Interviewer: An arginine on a strand stands out in this methionine-rich site on the copper chaperone PCu(A)C, from unclassified Oceanospirillaceae. The target sequence is: MKTKLCLIFSLFCSTYASAGLDIDQGYVRAVPPGKMMSAAFMHLSNNTGQTITLIGGTSPNVKAIEVHNHSMVNGVMKMVRIPGLSIEPGKTVILKPGGLHLMLIGLKRKLNKGESFSFNLQFKNIPAQSIDLPVKSLIAP

The starting binder is an antibody Fv: VH: EVQLVESGGGLVQPGGSLRLSCAASEFDFEYSSMSWVRQAPGKGLEWVSVIDPRGSTYYADSVKGRFTISRDNSKNTLYLQMNSLRAEDTGVYYCARESISFLFYWGQGTLVTVSS VL: DIQMTQSPSSLSASVGDRVTITCQASQDVDEYLNWYQQKPGKAPKLLIFDAIHALTGVPSRFSASGSGTDFTFTISSLQPEDIATYYCHQSYSTTSTFGQGTRLEIK

In silico complex, binder last:
Amino acid sequence: MKTKLCLIFSLFCSTYASAGLDIDQGYVRAVPPGKMMSAAFMHLSNNTGQTITLIGGTSPNVKAIEVHNHSMVNGVMKMVRIPGLSIEPGKTVILKPGGLHLMLIGLKRKLNKGESFSFNLQFKNIPAQSIDLPVKSLIAP
Amino acid sequence: EVQLVESGGGLVQPGGSLRLSCAASEFDFEYSSMSWVRQAPGKGLEWVSVIDPRGSTYYADSVKGRFTISRDNSKNTLYLQMNSLRAEDTGVYYCARESISFLFYWGQGTLVTVSS
Amino acid sequence: DIQMTQSPSSLSASVGDRVTITCQASQDVDEYLNWYQQKPGKAPKLLIFDAIHALTGVPSRFSASGSGTDFTFTISSLQPEDIATYYCHQSYSTTSTFGQGTRLEIK
């Protein structure tokens, strides 16, 4: 009887903290030495009842992390910053090479294959999410 | 929307000098590597020079010691100072911005003609 | 410097034909190989980056493959608007280099 109250309290905290946004298939593009920009890719699945809006990210290892998309405008390929990427309830948004992506701007260290890169995803309406992603080649699964 | 506009091309005699400019319209200019790529009439593309966001510069062997790339991030402007010009430097000079490691944004080019 | 050898230097084909262009690097450039299209009087335009990835909005008839030293660019069914010169470009080195180009014409 003595430990049941602590278990119930733990279940309450755990239930809300874990049931929101699923982030999978994540990786950071490896870059040759001397490059100061790269990209991160992932699948973002919103399992909450509300729209989640991704606005960018932060890391001590970069100056800025921004949401970008490639788009064609009047037959010209453009890369456009997206100030807020909405993920509707029950939907998955895919960040992939050649499409939507997180642009890593002002890299402060090398991004070598086989290393990890950590950063926080920032949202308009939920707490920031820490992630740790492998640095990979774009041609390796 | 990124736009790159080159200027400063023209006719110059061998041994002369020109200074090319490239005006960029974007907020994150200071974090991009910027390149010059040239194309002689009827010929292929030749990379000329790059300047990275930290100000490190690199040159093709054909222009080392004669050309100087620079940038002014407060004006979103890339420059190429071309000295000791030769006939083989004749061509269209493109300004290009790297996105990560490929040349995504290109200007319209400016023509440099080196002829007596 | 890394030399990029592109083949063929020119090619004439009919609408609907499959077109293949190859690029060989003098040393391993990993995946850092890009393909550009240049139409007469225009600046080059990036089509494919990092060996295999087409930009969103590039027609699906354009594809590429390879890694290391040997790369291939393919147009699965040639269209009249594909008349251009095509370049491979290694971006592995800070002193990046282009292939000499492949001029593509319609018969």
């Amino acid at each position: 009887m003595k430990t049941k109250l602590c278990l119930i309290f733990s279940l309450f905290c755990s239930t809300y903290a874990s049931a929101g946004l699923d982030i999978d298939q994540g990786y950071v593009r490896a870059v040759p030495p001397g490059k100061m920009m790269s990209a991160a890719f992932m699948h973002l699945s919103n399992n909450t009842g509300q729209t989640i809006t991704l606005i960018g990210g932060t890391s001590p290892n970069v100056k800025a992390i921004e949401v970008h998309n490639h788009s064609m405008v009047n037959g010209v390929m453009k890369m456009v910053r997206i100030p807020g990427l909405s993920i509707e309830p029950g939907k998955t948004v895919i960040l992939k090479p050649g499409g939507l992506h997180l642009m890593l701007i002002g890299l402060k260290r090398k991004l070598n294959k086989g290393e990890s890169f950590s950063f926080n995803l920032q949202f308009k309406n939920i707490p920031a999410q820490s992630i740790d992603l492998p640095v990979k080649s774009l041609i390796a699964p | 929307e990124v736009q790159l506009v080159e200027s400063g091309g023209g006719l110059v005699q061998p041994g002369g000098s020109l200074r090319l400019s490239c005006a960029a319209s974007e907020f994150d200019f200071e974090y991009s590597s910027m390149s010059w790529v040239r194309q002689a009439p009827g010929k292929g593309l030749e990379w000329v020079s790059v300047i990275d966001p930290r100000g490190s510069t690199y040159y093709a062997d054909s222009v080392k010691g004669r050309f100087t790339i620079s940038r002014d991030n407060s004006k979103n402007t890339l420059y190429l100072q071309m000295n000791s010009l030769r006939a083989e430097d004749t061509g269209v000079y493109y300004c290009a911005r790297e996105s990560i490691s490929f040349l995504f944004y290109w200007g319209q080019g400016t023509l440099v003609t080196v002829s007596s | 410097d890394i030399q990029m050898t592109q083949s063929p230097s020119s090619l004439s084909a009919s609408v609907g034909d499959r077109v293949t262009i190859t690029c060989q690097a003098s040393q391993d450039v990993d995946e850092y190989l890009n393909w550009y299209q240049q139409k007469p009087g225009k600046a080059p335009k990036l089509l494919i980056f990092d060996a295999i990835h087409a930009l969103t909005g590039v027609p699906s008839r354009f594809s590429a493959s390879g890694s290391g030293t040997d790369f291939t660019f393919t147009i699965s069914s040639l269209q009249p608007e594909d008349i251009a010169t095509y370049y491979c470009h290694q971006s592995y080195s800070t002193t990046s280099t282009f292939g000499q180009g492949t001029r593509l014409e319609i018969k």

How does it meet that arginine?

Designer: With each chain numbered sequentially, target Arg29 forms a salt bridge with light Asp50 and a hydrogen bond with heavy Ser101. All structures and outcomes here come from computation, not from experiment.

Interviewer: The first candidate makes light D50L and H53I in CDR-L2. Asp50 also touches target Leu138, while His53 lies against target Pro97 and Leu138 and hydrogen-bonds to the latter's backbone. What happens?

Designer: Predicted binding is reduced. The new side chains keep the packing, but the salt bridge and backbone bond disappear, and heavy Ser101 lets go of target Arg29. Leaving that charge without polar partners is the likely cost.

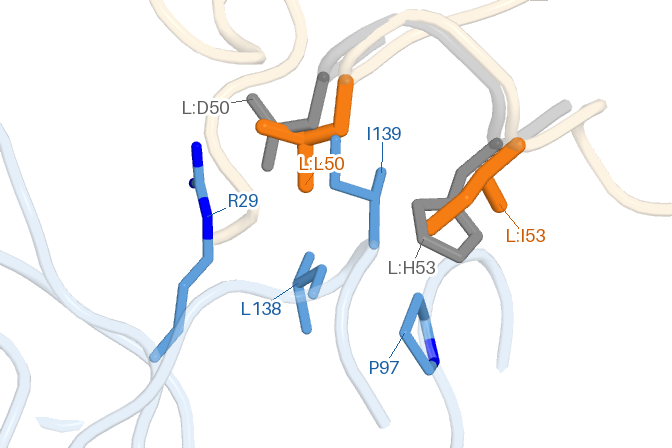
Light D50L and H53I near target Arg29, Pro97 and Leu138, with old side chains gray, new ones orange and target residues blue. Only one of the repeated predictions is pictured each time, with dashes for its possible hydrogen bonds; only those that persist from model to model count as bonds in the text.

Interviewer: What about light Y92F in CDR-L3, where the tyrosine only grazes target Pro32?

Designer: It ranks about the same and is not kept. Phenylalanine makes the same marginal contact, so the hydroxyl seems to contribute little here.

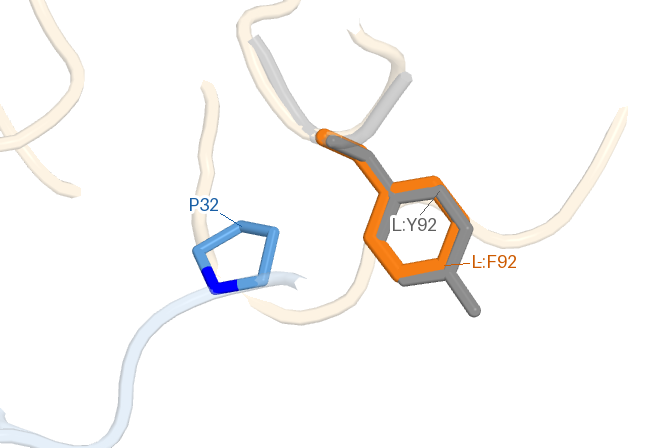
Light Y92F beside target Pro32.

Interviewer: Light Y32M comes with light D50E. Tyr32, in CDR-L1, covers target Arg29, Val31 and Pro32 and hydrogen-bonds to the Ala30 backbone, while Asp50 pairs with Arg29. How does this fare?

Designer: The calculation disfavors it. Glutamate preserves the salt bridge, but methionine reaches only target Pro32, and heavy Phe104 loses some packing. Either the missing ring or the longer acid could be responsible.

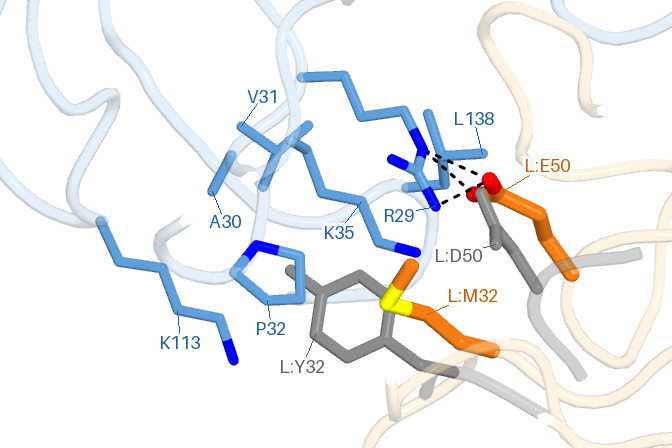
Light Y32M and D50E around target Arg29, Ala30, Val31 and Pro32.

Interviewer: And light I52R with Y92G? Ile52, in CDR-L2, rests on target Ile139, and Tyr32 skims target Pro32.

Designer: Predicted binding is unchanged, so the baseline stays. Arginine still lies on Ile139, probably through its aliphatic stem. Glycine has no lasting contact, while heavy Ser101 picks up target Pro32.

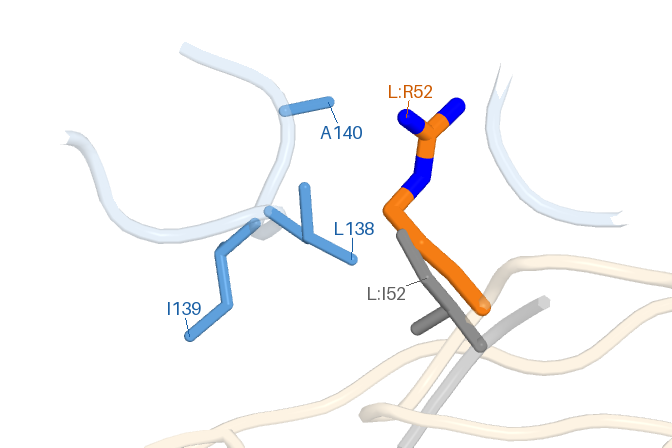
Light I52R near target Leu138, Ile139 and Ala140.

Interviewer: In CDR-H3, heavy Ser101 bonds to target Arg29, and heavy Tyr105 leans on target Met79 and hydrogen-bonds to its backbone. What do S101Q and Y105F do?

Designer: The pair ranks level with the baseline and is set aside. The binder shifts: glutamine meets target Phe41 and His70 and bonds to His101 and the Gly98 backbone, while phenylalanine meets target Met77 and Lys78. Heavy Ile100 and Phe104 lose contacts, so gains and losses may cancel.

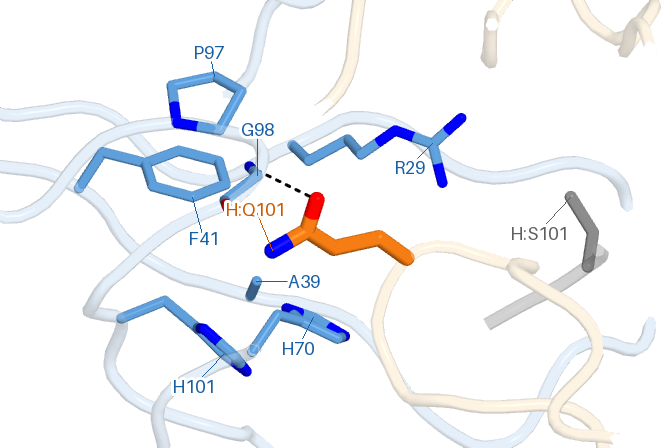
Heavy S101Q near target Phe41, His70, Gly98 and His101, with the old binder laid onto the new pose.

Interviewer: Another candidate combines heavy S99W in CDR-H3 with light Y32I. Ser99 just brushes target Met79 and Met103, whereas Tyr32 spans target Arg29 to Pro32. What is the result?

Designer: There is no clear change in silico, and neither is retained. Tryptophan settles against target His68, Met79 and Met103, but isoleucine holds only Pro32. One aromatic surface may be compensating for the loss of another.

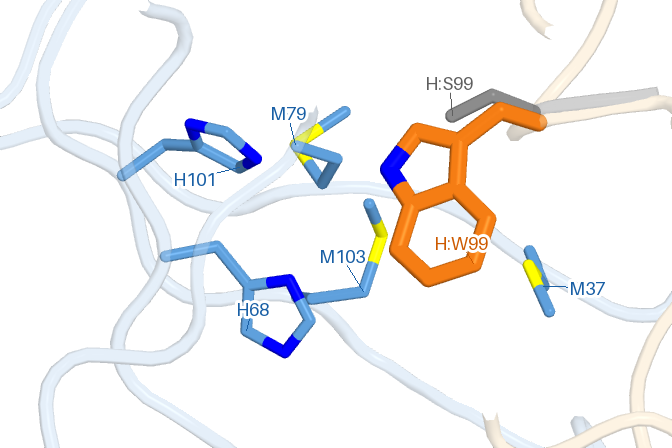
Heavy S99W among target His68, Met79 and Met103.

Interviewer: How about heavy S32I in CDR-H1 with light H53M? The serine hardly reaches target Met37, and the histidine engages target Pro97 and Leu138.

Designer: They rank much like the baseline, which stands. Isoleucine stays at the fringe of Met37, and the new methionine finds no stable partner. Light His53 thus looks replaceable, which points tentatively to D50L as the first candidate's problem.

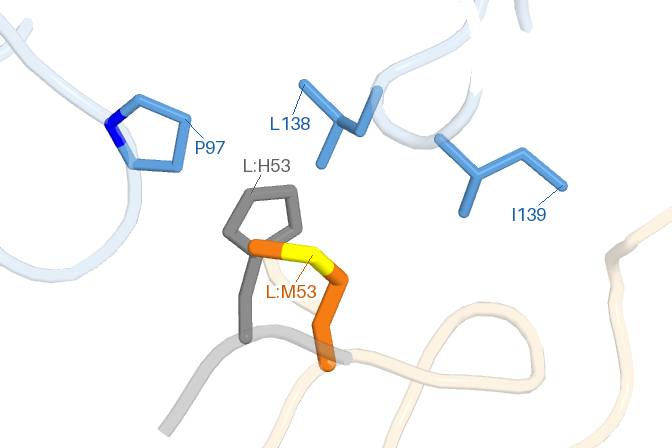
Light H53M near target Pro97, Leu138 and Ile139.

Interviewer: Take heavy Y31F and D52P. Tyr31, in CDR-H1, sits against target Lys63, Ile105 and Gly106, and Asp52, in CDR-H2, has no consistent contact. What follows?

Designer: Predicted binding is unchanged, and so is the baseline. Phenylalanine keeps the same neighbors, suggesting that the ring does the work. Proline engages the target no more than aspartate does.

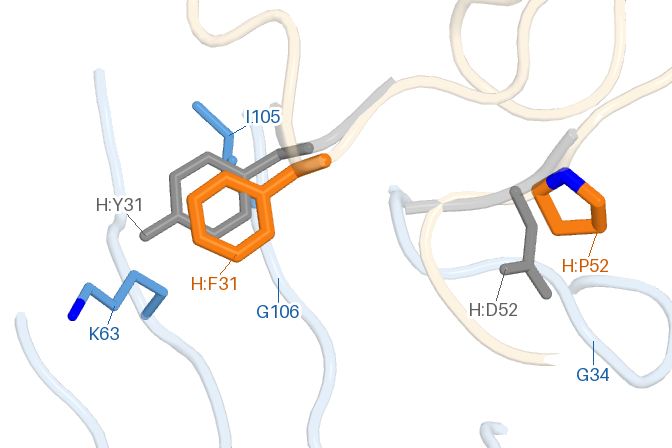
Heavy Y31F and D52P with target Gly34, Lys63, Ile105 and Gly106.

Interviewer: Heavy I100G and F102Y both fall in CDR-H3. Ile100 packs against target Arg29, Met37, Ser38 and Met103, while Phe102 lacks a steady partner. How do they rank?

Designer: Better, and this becomes the baseline. Glycine only skims the target, but tyrosine now lies against Arg29, and heavy Ser101 gains target Pro32. Removing a branched side chain may let the loop settle around the arginine, though neither mutation can be credited alone.

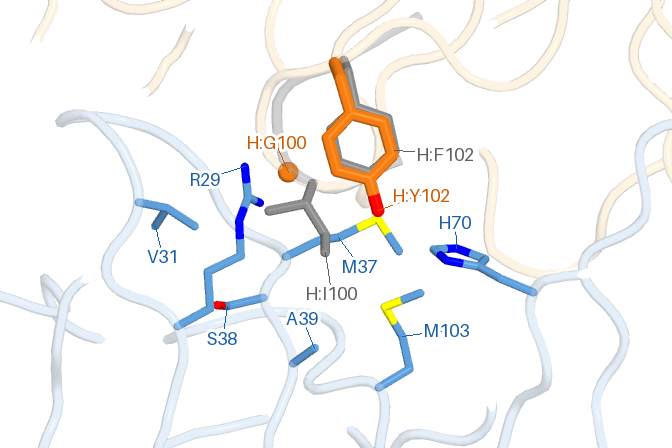
Heavy I100G and F102Y around target Arg29, Met37, Ser38 and Met103.

Interviewer: Heavy Y102Q and Y105E then replace that new ring on target Arg29 and the tyrosine bonded to the backbone of target Met79. What does the calculation say?

Designer: It favors them, and both carry forward. Glutamine hydrogen-bonds to Arg29, as does the heavy Ser99 backbone, and light Phe49 closes against the same arginine. Glutamate scarcely reaches Met79. Added acceptors for the guanidinium group are a plausible explanation, but the two effects are not separated.

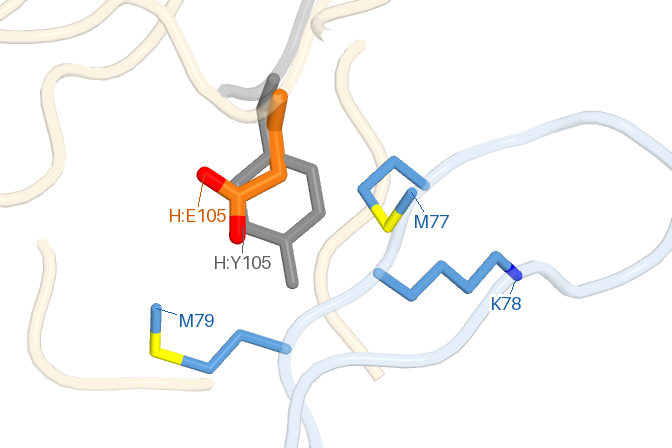
Heavy Y105E beside target Met77, Lys78 and Met79.

Interviewer: Next come heavy G100I and, in CDR-L1, light D30E. Gly100 lightly touches target Arg29, Val31, Lys35 and Met37, and Asp30 forms a salt bridge with target Lys113. How does this compare?

Designer: It underperforms in silico and is dropped. Glutamate keeps the bridge. Isoleucine packs against target Ser38, Ala39, His101 and Met103, yet heavy Ser99 and Gln102 lose their bonds to Arg29. Its bulk probably displaces the loop, at a cost the extra packing cannot repay.

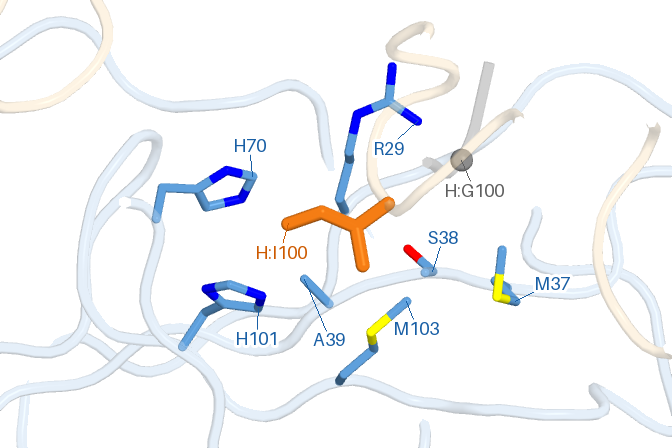
Heavy G100I among target Arg29, Ser38, Ala39, His101 and Met103.

Interviewer: What does light Y92F do on this baseline, with the tyrosine still at the edge of target Pro32?

Designer: Predicted binding is improved, and the mutation is kept. Phenylalanine touches Pro32 just as faintly, so the contacts explain neither the gain nor why the same mutation is neutral in the starting design.

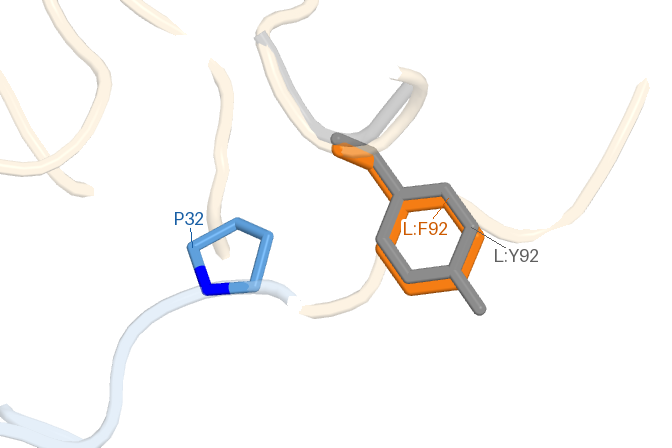
Light Y92F next to target Pro32.

Interviewer: Heavy Phe104 in CDR-H3 nestles against target His70, Met77, Lys78 and Met79. What comes of F104Q?

Designer: It ranks worse, so phenylalanine stays. Glutamine hydrogen-bonds to His70 and still touches Met79, but gives up Met77 and Lys78. This methionine-lined patch appears to prefer a broad nonpolar ring to an amide.

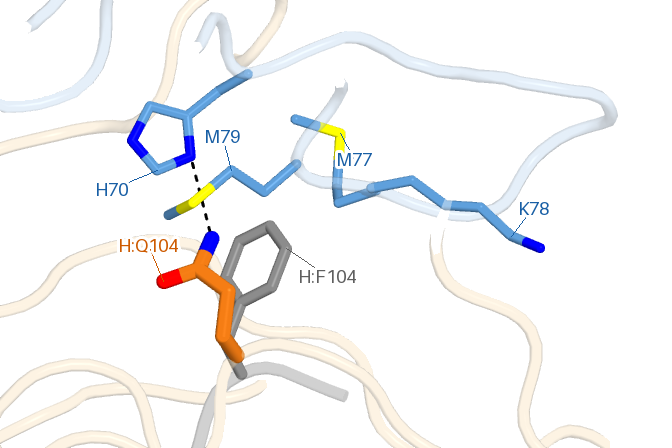
Heavy F104Q against target His70, Met77, Lys78 and Met79.

Interviewer: Consider heavy R97V in CDR-H3 with light S91G in CDR-L3. Arg97 has only glancing contact with target Met37 and Met79, as Ser91 does with target Pro32. Where does that land?

Designer: The pair is disfavored by the calculation and discarded. Valine makes no lasting contact, and the glycine backbone bonds to target Lys35. Heavy Glu105 gains a salt bridge to target Lys78, but heavy Phe104 leaves target His70 and Met77. The original residues may help position CDR-H3.

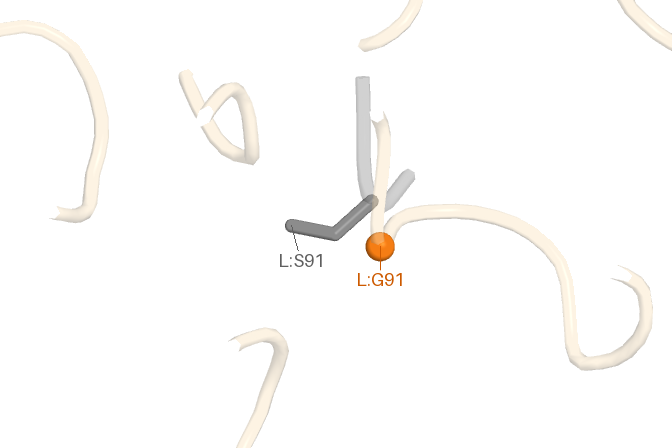
Light S91G, with no target residue near enough to be drawn.

Interviewer: And heavy S101Q by itself, where serine now bonds to target Arg29 and touches Pro32?

Designer: Predicted binding is reduced, and serine remains. Glutamine keeps a bond to Arg29 and meets target Val31 and Lys35 in place of Pro32. The backbone bond to Arg29 passes from heavy Ser99 to Gly100, and heavy Tyr31 loses target Gly106. The longer side chain seems to rearrange the interface, which is tolerated alongside Y105F in the starting design but costly in this loop.

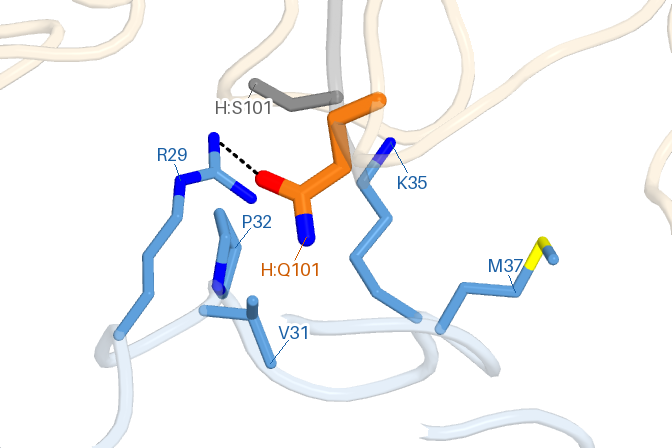
Heavy S101Q near target Arg29, Val31, Pro32 and Lys35.

Interviewer: Which design is best overall?

Designer: The one carrying heavy I100G, F102Q and Y105E with light Y92F. It ranks far better than the start, and its interface is predicted with confidence. Its sequence is: VH: EVQLVESGGGLVQPGGSLRLSCAASEFDFEYSSMSWVRQAPGKGLEWVSVIDPRGSTYYADSVKGRFTISRDNSKNTLYLQMNSLRAEDTGVYYCARESGSQLFEWGQGTLVTVSS VL: DIQMTQSPSSLSASVGDRVTITCQASQDVDEYLNWYQQKPGKAPKLLIFDAIHALTGVPSRFSASGSGTDFTFTISSLQPEDIATYYCHQSFSTTSTFGQGTRLEIK

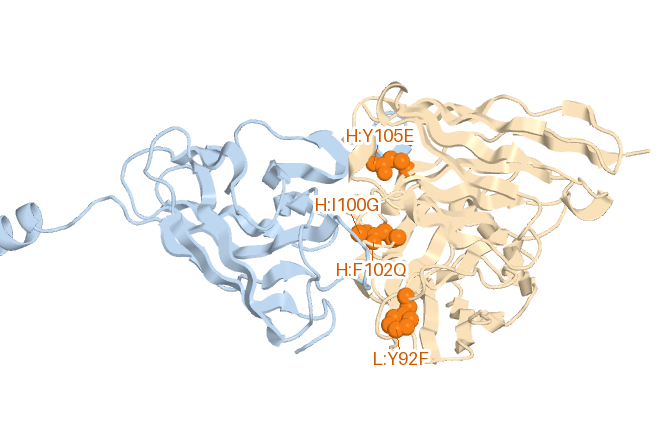
The whole final complex, with the target pale blue, the binder pale orange and side chains that differ from the start as orange spheres.

Interviewer: So what does this target want from a binder?

Designer: The predictions favor polar partners around target Arg29: an acid at light 50, serine at heavy 101, glutamine at heavy 102 and the backbone of heavy 99, with glycine at heavy 100 apparently making room. They also favor an aromatic ring at heavy 104 for the patch around target His70, Met77 and Met79, and, in this setting, phenylalanine at light 92. Rings at heavy 31 and light 32 supply further packing, while acids at heavy 98 and light 30 pair with target Lys35 and Lys113, although no candidate tests removing those charges.

The calculations argue against nonpolar replacement of the acid facing Arg29, bulk at heavy 100 or 101 in the final loop, an amide at heavy 104, and trimming heavy Arg97 and light Ser91 together. New contacts seem to offer little when they disturb the hold on the arginine or the methionine patch.